Designing a minibinder against a Streptomyces ATP-binding protein

A methionine at the end of a helix was the most distinctive residue of this site on a Streptomyces ATP-binding protein. The same helix carried leucine, isoleucine, histidine and several charged residues, with a strand alongside.

Target sequence: MTAQTIATRDEGELLLQSRFHAAVLARVRIEVDLHASMTTLTEQRRAHFVLAAHEVMCNAVRHGGGEGTLRLYRSADGVCCQVTDEGPGLSEDMIPRTLPSPDVSNGRGLWLVRELTDRLEIARHAAGTSITFAMGLDAA

Starting binder, 84 residues: MKRRKSKKERLFERLIKKLRYLLEDGGFNEEDKRFVIDLMKLVAAALGGEDVEEEMEKLDVDPELARSLKQIMRRVRRVFRKIQ

Modelled complex:
């Protein structure tokens, strides 16, 4: 059972808080990329983290009412990104367990996030949906 | 005399390389390209020990972009100080 929200306590530093909608996704991705570049993550894992952030933000735009809030944290043991939305929420409560076929579009992004990051959690709240993913820091 | 690059200089080079890549290959509109260029100017100012807040005030950016720049530069400056 690993349904815990990564940000269950106030630990580490808030690096970035950005409200987003479709028109600003590229800028928010730039911000995430720059912050990730200031960690000890390898180049490949930084690229994976940025791609995951993009996919989760796109999911919020498509299924969360067109906008959301991204929060990026640096904790003692990793980096964590949380995306919240206040739209109708995600109707699906599971991550695909296998590679989706090319014709299945609505599960591919979150499957990719699970494959590319160390942890992915989805939590429903009374006010909306939170998707949290994280990477442990690489040894320098 | 041979000089090895400091950790601060290596971080600067990594940040600038990333920003150049984004500017050249990112497919961004002009507003996002300007944001990247402004970041490059501020990172260079931070490395050179210049007053980043003063340099930020010289930029012609709207308040939303200014907040984004401030968030990033707070982190850059803190990291630069730690690795001196």
């Amino acid at each position: 059972m690993t349904a815990q929200t990564i940000a269950t306590r106030d630990e580490g530093e808030l690096l970035l808080q950005s409200r987003f909608h479709a028109a600003v996704l590229a800028r928010v991705r730039i911000e995430v990329d720059l912050h990730a570049s200031m960690t000890t993550l390898t180049e490949q894992r930084r690229a994976h983290f940025v791609l995951a952030a993009h996919e989760v933000m796109c999911n919020a735009v498509r299924h969360g009412g067109g906008e959301g809030t991204l929060r990026l944290y640096r904790s003692a043991d990793g980096v964590c990104c949380q995306v919240t939305d206040e739209g109708p929420g995600l109707s699906e409560d599971m991550i695909p367990r296998t590679l989706p076929s090319p014709d299945v579009s609505n599960g591919r992004g979150l499957w990719l996030v699970r494959e590319l990051t160390d942890r992915l959690e989805i939590a429903r709240h009374a006010a909306g949906t939170s998707i949290t993913f994280a990477m442990g820091l690489d040894a320098a | 005399m041979k000089r090895r690059k400091s950790k601060k200089e290596r971080l600067f080079e990594r940040l600038i390389k990333k920003l150049r890549y984004l500017l050249e290959d990112g497919g961004f509109n002009e507003e996002d390209k300007r944001f990247v260029i402004d970041l490059m100017k501020l990172v260079a100012a931070a490395l050179g020990g210049e007053d980043v807040e003063e340099e930020m005030e010289k930029l012609d950016v709207d308040p939303e972009l200014a907040r984004s720049l401030k968030q990033i530069m707070r982190r850059v400056r803190r990291v630069f100080r730690k690795i001196q």

All structures and binding outcomes here were computer predictions, never measurements. Each round edited the best design so far, called the parent sequence.

Round 1. The L11F+I72E+R78Y variant was predicted to bind far less avidly than the parent sequence. No reliable pose emerged. Binder Leu11, in helix 1, had rested on target Met38, while in helix 4 Ile72 had packed against target Glu31 and Leu34, and Arg78 had paired with target Glu13. Placing an acid beside Glu31 and removing a salt bridge were both plausible costs.

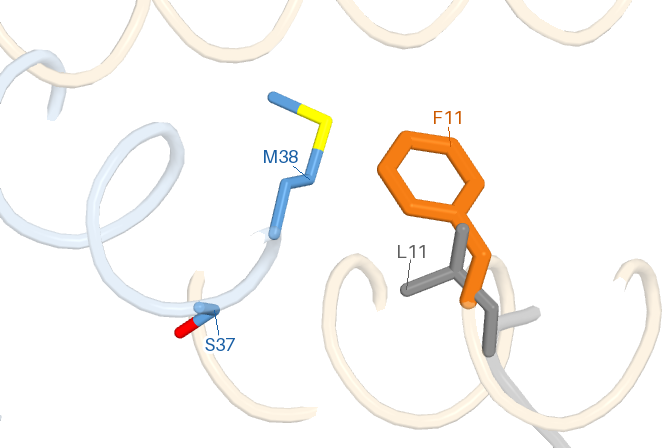
L11F overlaid on the parent pose near target Ser37 and Met38, with the old side chain gray, the new one orange and target residues blue. Dashes in these pictures mark polar contacts in a single prediction; the text follows the consensus of the predictions, so the two can differ.

Round 2. Predicted engagement of the target by R14E+F28Y+R75V waned, and the placement became uncertain. Binder Arg14 had hydrogen-bonded to the backbone of target Ser37, and Phe28 had covered target Ala26 and Ile30. Binder Arg75 had reached target Glu13, Leu15, His35 and Met38, a span probably beyond valine, though no edit could be singled out.

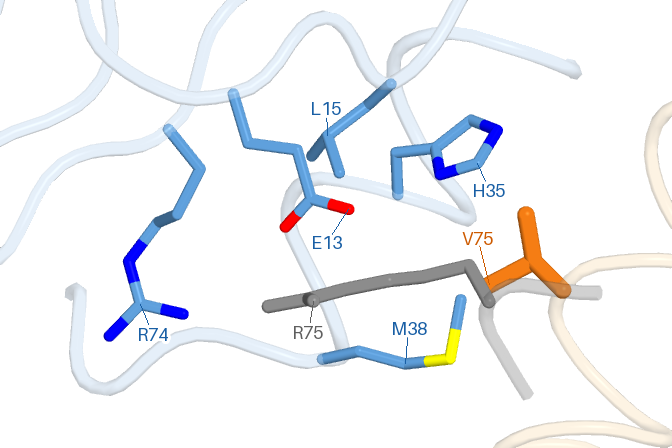
R75V near target Glu13, Leu15, His35, Met38 and Arg74.

Round 3. Following S68G+K70R+R75H, the binder was expected to bind more tightly, and this became the parent sequence. Binder His75 kept the packing on target Leu15, His35 and Met38, gave up the Glu13 salt bridge and hydrogen-bonded to His35. It also removed a positive charge near target Arg74, which may have helped. Elsewhere in helix 4, Gly68 lost serine's hydrogen bond to target Glu31, position 70 still made no lasting contact, and Ile72 gained packing on target His35. The edits shared the credit.

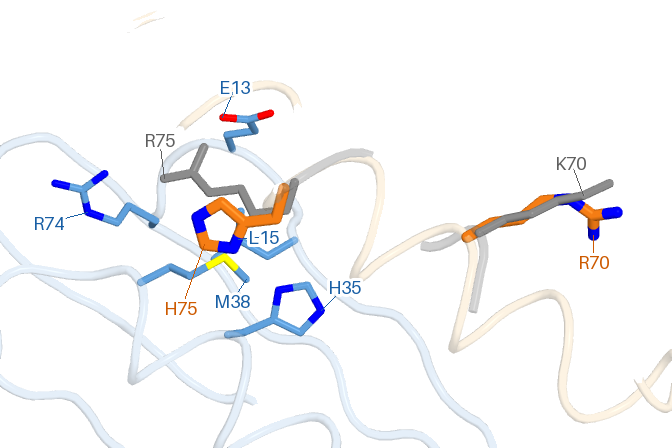
R75H and K70R, with target Glu13, Leu15, His35, Met38 and Arg74.

Round 4. Introducing K18R gave no real shift in predicted binding, and it was not kept. In binder helix 1, arginine preserved lysine's salt bridge to target Asp33, but lost the packing there and approached the like-charged target Arg46.

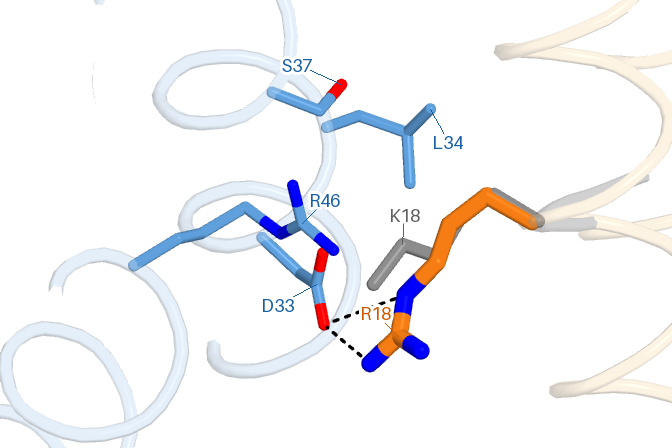
K18R near target Asp33, Leu34, Ser37 and Arg46.

Round 5. The F28Y variant was predicted to bind more avidly than the parent sequence, and replaced it. This binder loop residue packed on target Ala26 and Ile30 with either ring, so the contacts did not explain the gain. The result suggested that the arginine edits had caused the decline in round 2.

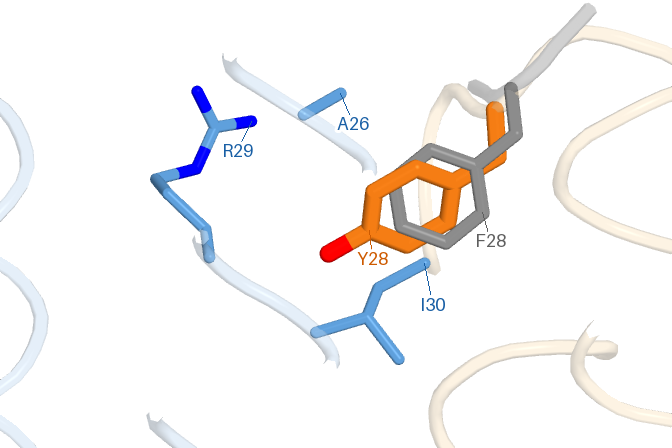
F28Y near target Ala26, Arg29 and Ile30.

Round 6. Modelled engagement by the D32N variant waned sharply. In binder helix 2, Asp32 had lain against target Arg27, whereas the neutral asparagine lay against Ile30. Binder Leu22 and Val36 lost their packing on target Ile30, and Tyr28 left Ala26. The negative charge near Arg27 may have helped seat this whole region.

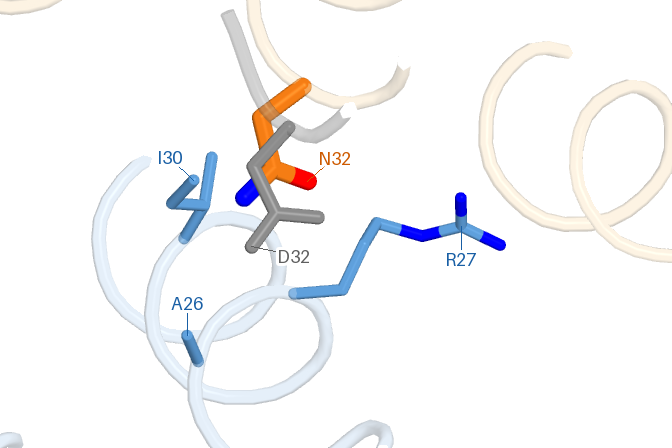
D32N near target Ala26, Arg27 and Ile30.

Round 7. Following E31D+L39N+I72Q, the binder was expected to bind far less tightly. No dependable pose was found. Binder Glu31 had only brushed target Arg27, but binder Leu39 and Ile72 had both packed on target Leu34. Polar amides were probably poor partners for that leucine.

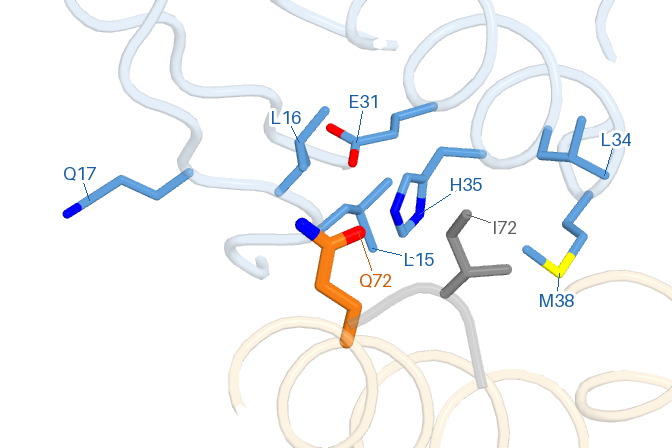
I72Q overlaid on the parent pose near target Glu31, Leu34, His35 and Met38.

Round 8. Introducing K18R+L19M+L65A improved predicted binding, and all three edits passed into the parent sequence. Binder Arg18 now packed along target Asp33, Leu34, Ser37 and Arg46 and formed salt bridges with Asp33 and Glu43. Binder Met19 and Ala65 only grazed target Leu34 and Arg27, respectively, where the leucines had packed. Meanwhile binder Leu22 settled on target Leu34, and Arg14 hydrogen-bonded to the backbone of target Thr39 and Leu41. Since K18R alone had been neutral, its companions may have let helix 1 reseat.

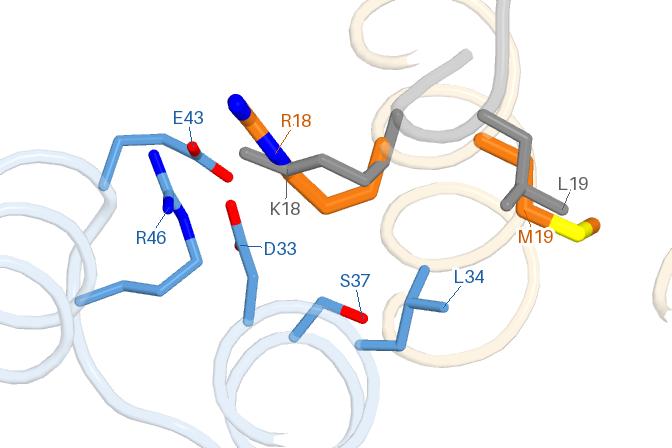
K18R and L19M near target Asp33, Leu34, Ser37, Glu43 and Arg46.

Round 9. The G27E variant was predicted to bind about as well as the parent sequence, which was retained. Neither glycine nor glutamate at this binder loop position made a lasting contact with the target.

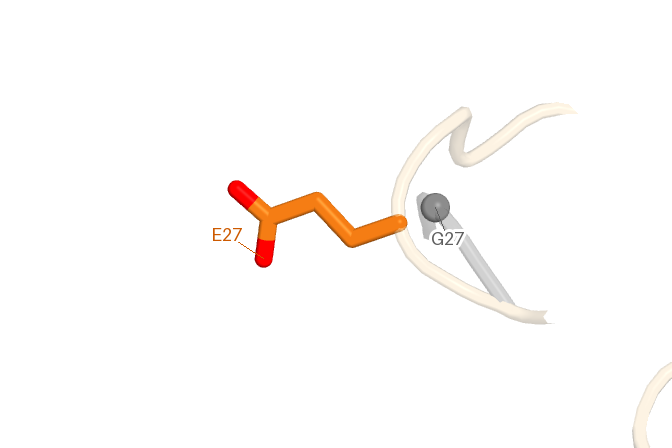
G27E, with no target residue close enough to be drawn.

Round 10. Computed engagement by the H75F variant waned steeply. Binder Phe75 kept only target Met38, losing the packing on Leu15 and His35 and the hydrogen bond to His35. Binder Ile72 also left target Glu31, and Val76 left Met38. The site seemed to suit a side chain capable of polar contacts, as histidine and the original arginine were.

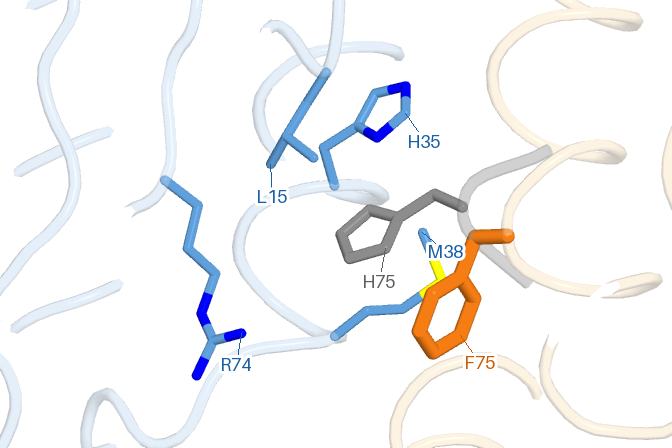
H75F near target Leu15, His35, Met38 and Arg74.

Round 11. Following L15E+M19Q+R74V, the binder was expected to bind much less tightly. It had no reliable pose. Binder Leu15 had packed on target Leu34 and Met38, whereas binder Met19 and Arg74 had made only glancing contacts. Burying a glutamate against those hydrophobic residues was the likeliest cost, although it was not tested alone.

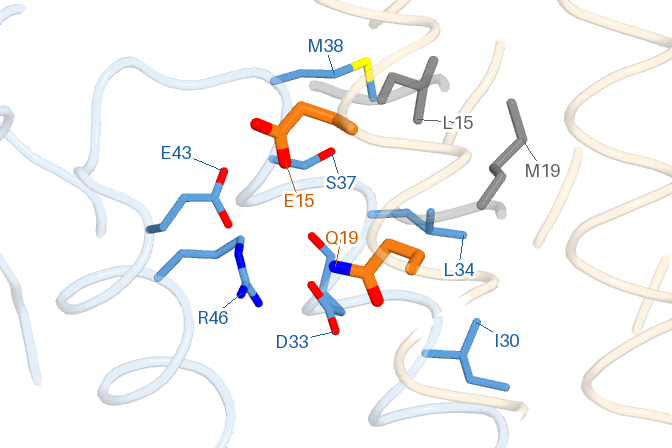
L15E and M19Q overlaid on the parent pose near target Asp33, Leu34, Ser37 and Met38.

Round 12. Introducing L11F left predicted binding essentially unchanged, and it was not adopted. Binder Phe11 stayed on target Met38 but left Thr39, while binder Arg14 lost its hydrogen bonds to the target backbone and Leu15 left Met38. This tolerance pointed to I72E or R78Y as the trouble in round 1.

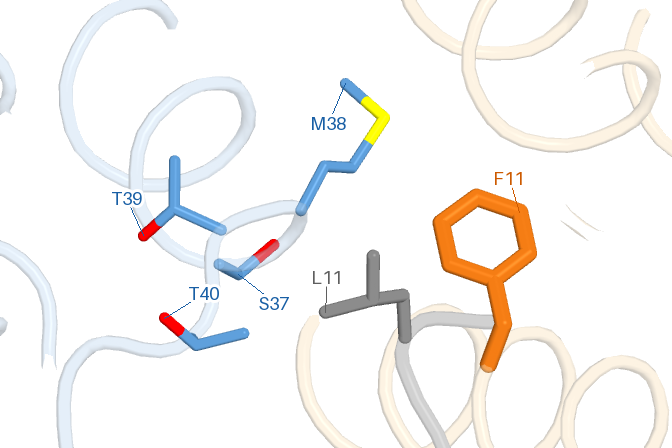
L11F near target Ser37, Met38, Thr39 and Thr40.

Round 13. The F35D variant was predicted to bind far less avidly than the parent sequence. Its position on the target was unresolved. From binder helix 2, Phe35 had covered target Arg27, Ile30 and Glu31. A short acid could hardly replace that broad nonpolar surface, and it may have been repelled by Glu31.

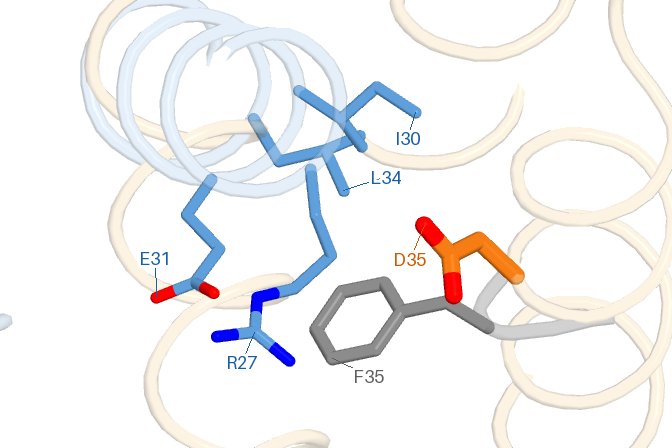
F35D overlaid on the parent pose near target Arg27, Ile30, Glu31 and Leu34.

Round 14. Predicted engagement by D62W+Q71I+R78V waned greatly. Binder Ile71 still packed on target Leu16 but could not reproduce glutamine's hydrogen bond to the Gln17 backbone. Binder Val78 lost the salt bridge to target Glu13, and Trp62, in a loop, lost a faint contact with target Arg27. Binder Arg14 also lost its backbone hydrogen bonds. These losses apparently outweighed a new salt bridge between binder Asp32 and target Arg27.

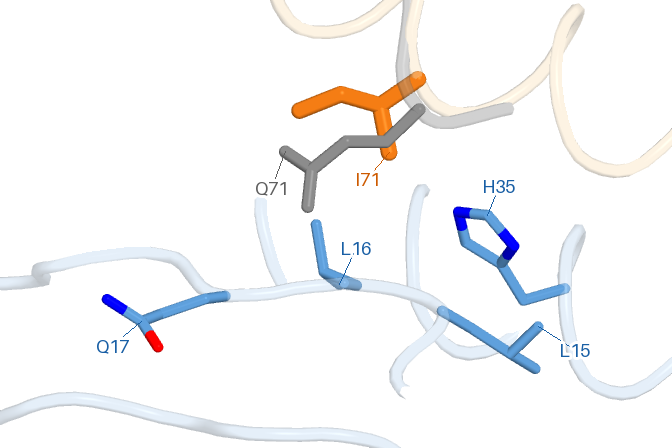
Q71I near target Leu15, Leu16, Gln17 and His35.

Round 15. Following D32H+L39K+I72V, the binder was expected to bind far less tightly. No trustworthy pose emerged. The edits removed the binder's acid near target Arg27, put a charge near target Leu34 and shortened the side chain packed on target Glu31, Leu34 and His35. Any of these could have contributed.

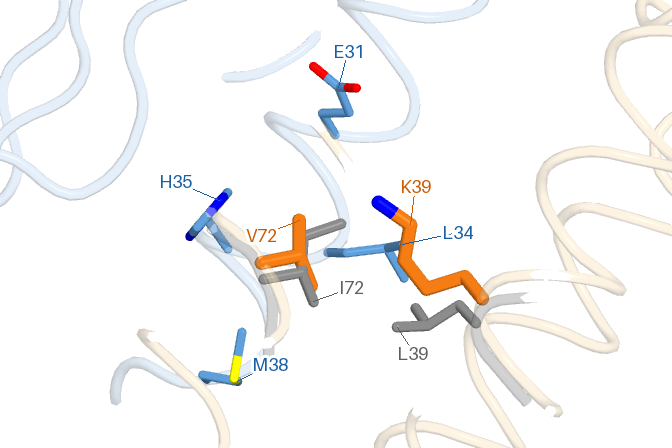
I72V and L39K with target Glu31, Leu34, His35 and Met38.

Round 16. Introducing L11I+G68K+V76I brought a large decline in predicted binding. Binder Lys68 gained a salt bridge to target Glu31 and a hydrogen bond to Ser18, and both new isoleucines still touched target Met38. However, binder Ile11 left target Thr39, Arg18 lost target Glu43, Tyr28 lost a hydrogen bond to target Arg29, and Phe35 left target Ile30. Added bulk in helix 4 may have displaced the binder.

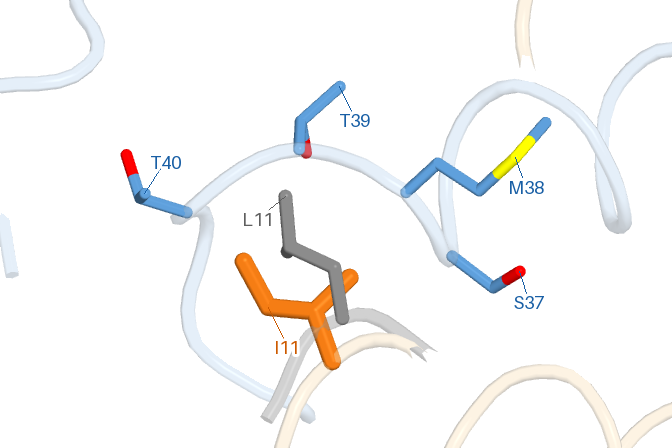
L11I near target Ser37, Met38, Thr39 and Thr40.

The best design came from round 8 and carried K18R+L19M+F28Y+L65A+S68G+K70R+R75H. It had a confidently modelled interface and was predicted to bind far better than the starting binder.

Final sequence: MKRRKSKKERLFERLIKRMRYLLEDGGYNEEDKRFVIDLMKLVAAALGGEDVEEEMEKLDVDPEAARGLRQIMRHVRRVFRKIQ

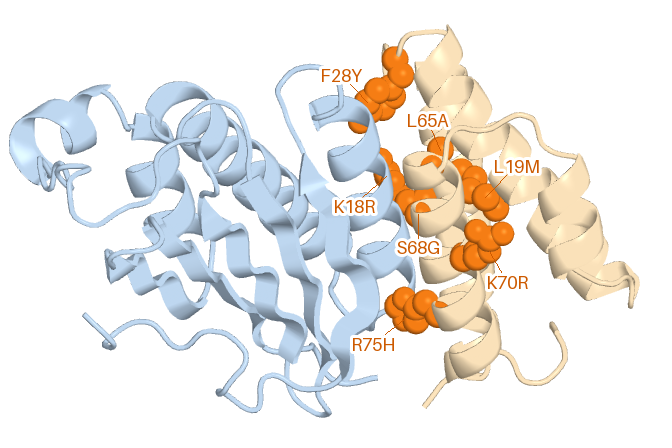
The final complex, with the target pale blue, the binder pale orange and side chains that differ from the start as orange spheres.

The predictions favored hydrophobic cover along the target's helix: binder Leu11, Leu15, Leu22, Ile72 and Val76 over target Leu34 and Met38, and binder Tyr28, Phe35 and Val36 over target Ile30. Around this core they favored matched polar partners. Binder His75 met target His35, Arg14 and Arg18 served the region around target Asp33 and Glu43, and Asp32 lay near target Arg27. Binder Gln71 and Arg78 held the target's strand at Gln17 and Glu13.

The clearest edits to avoid were aspartate at binder position 35, asparagine at 32 and phenylalanine at 75. Evidence from combined edits also argued against polar or charged side chains at binder positions 15, 39 and 72, and against giving up the polar contacts at 71 and 78.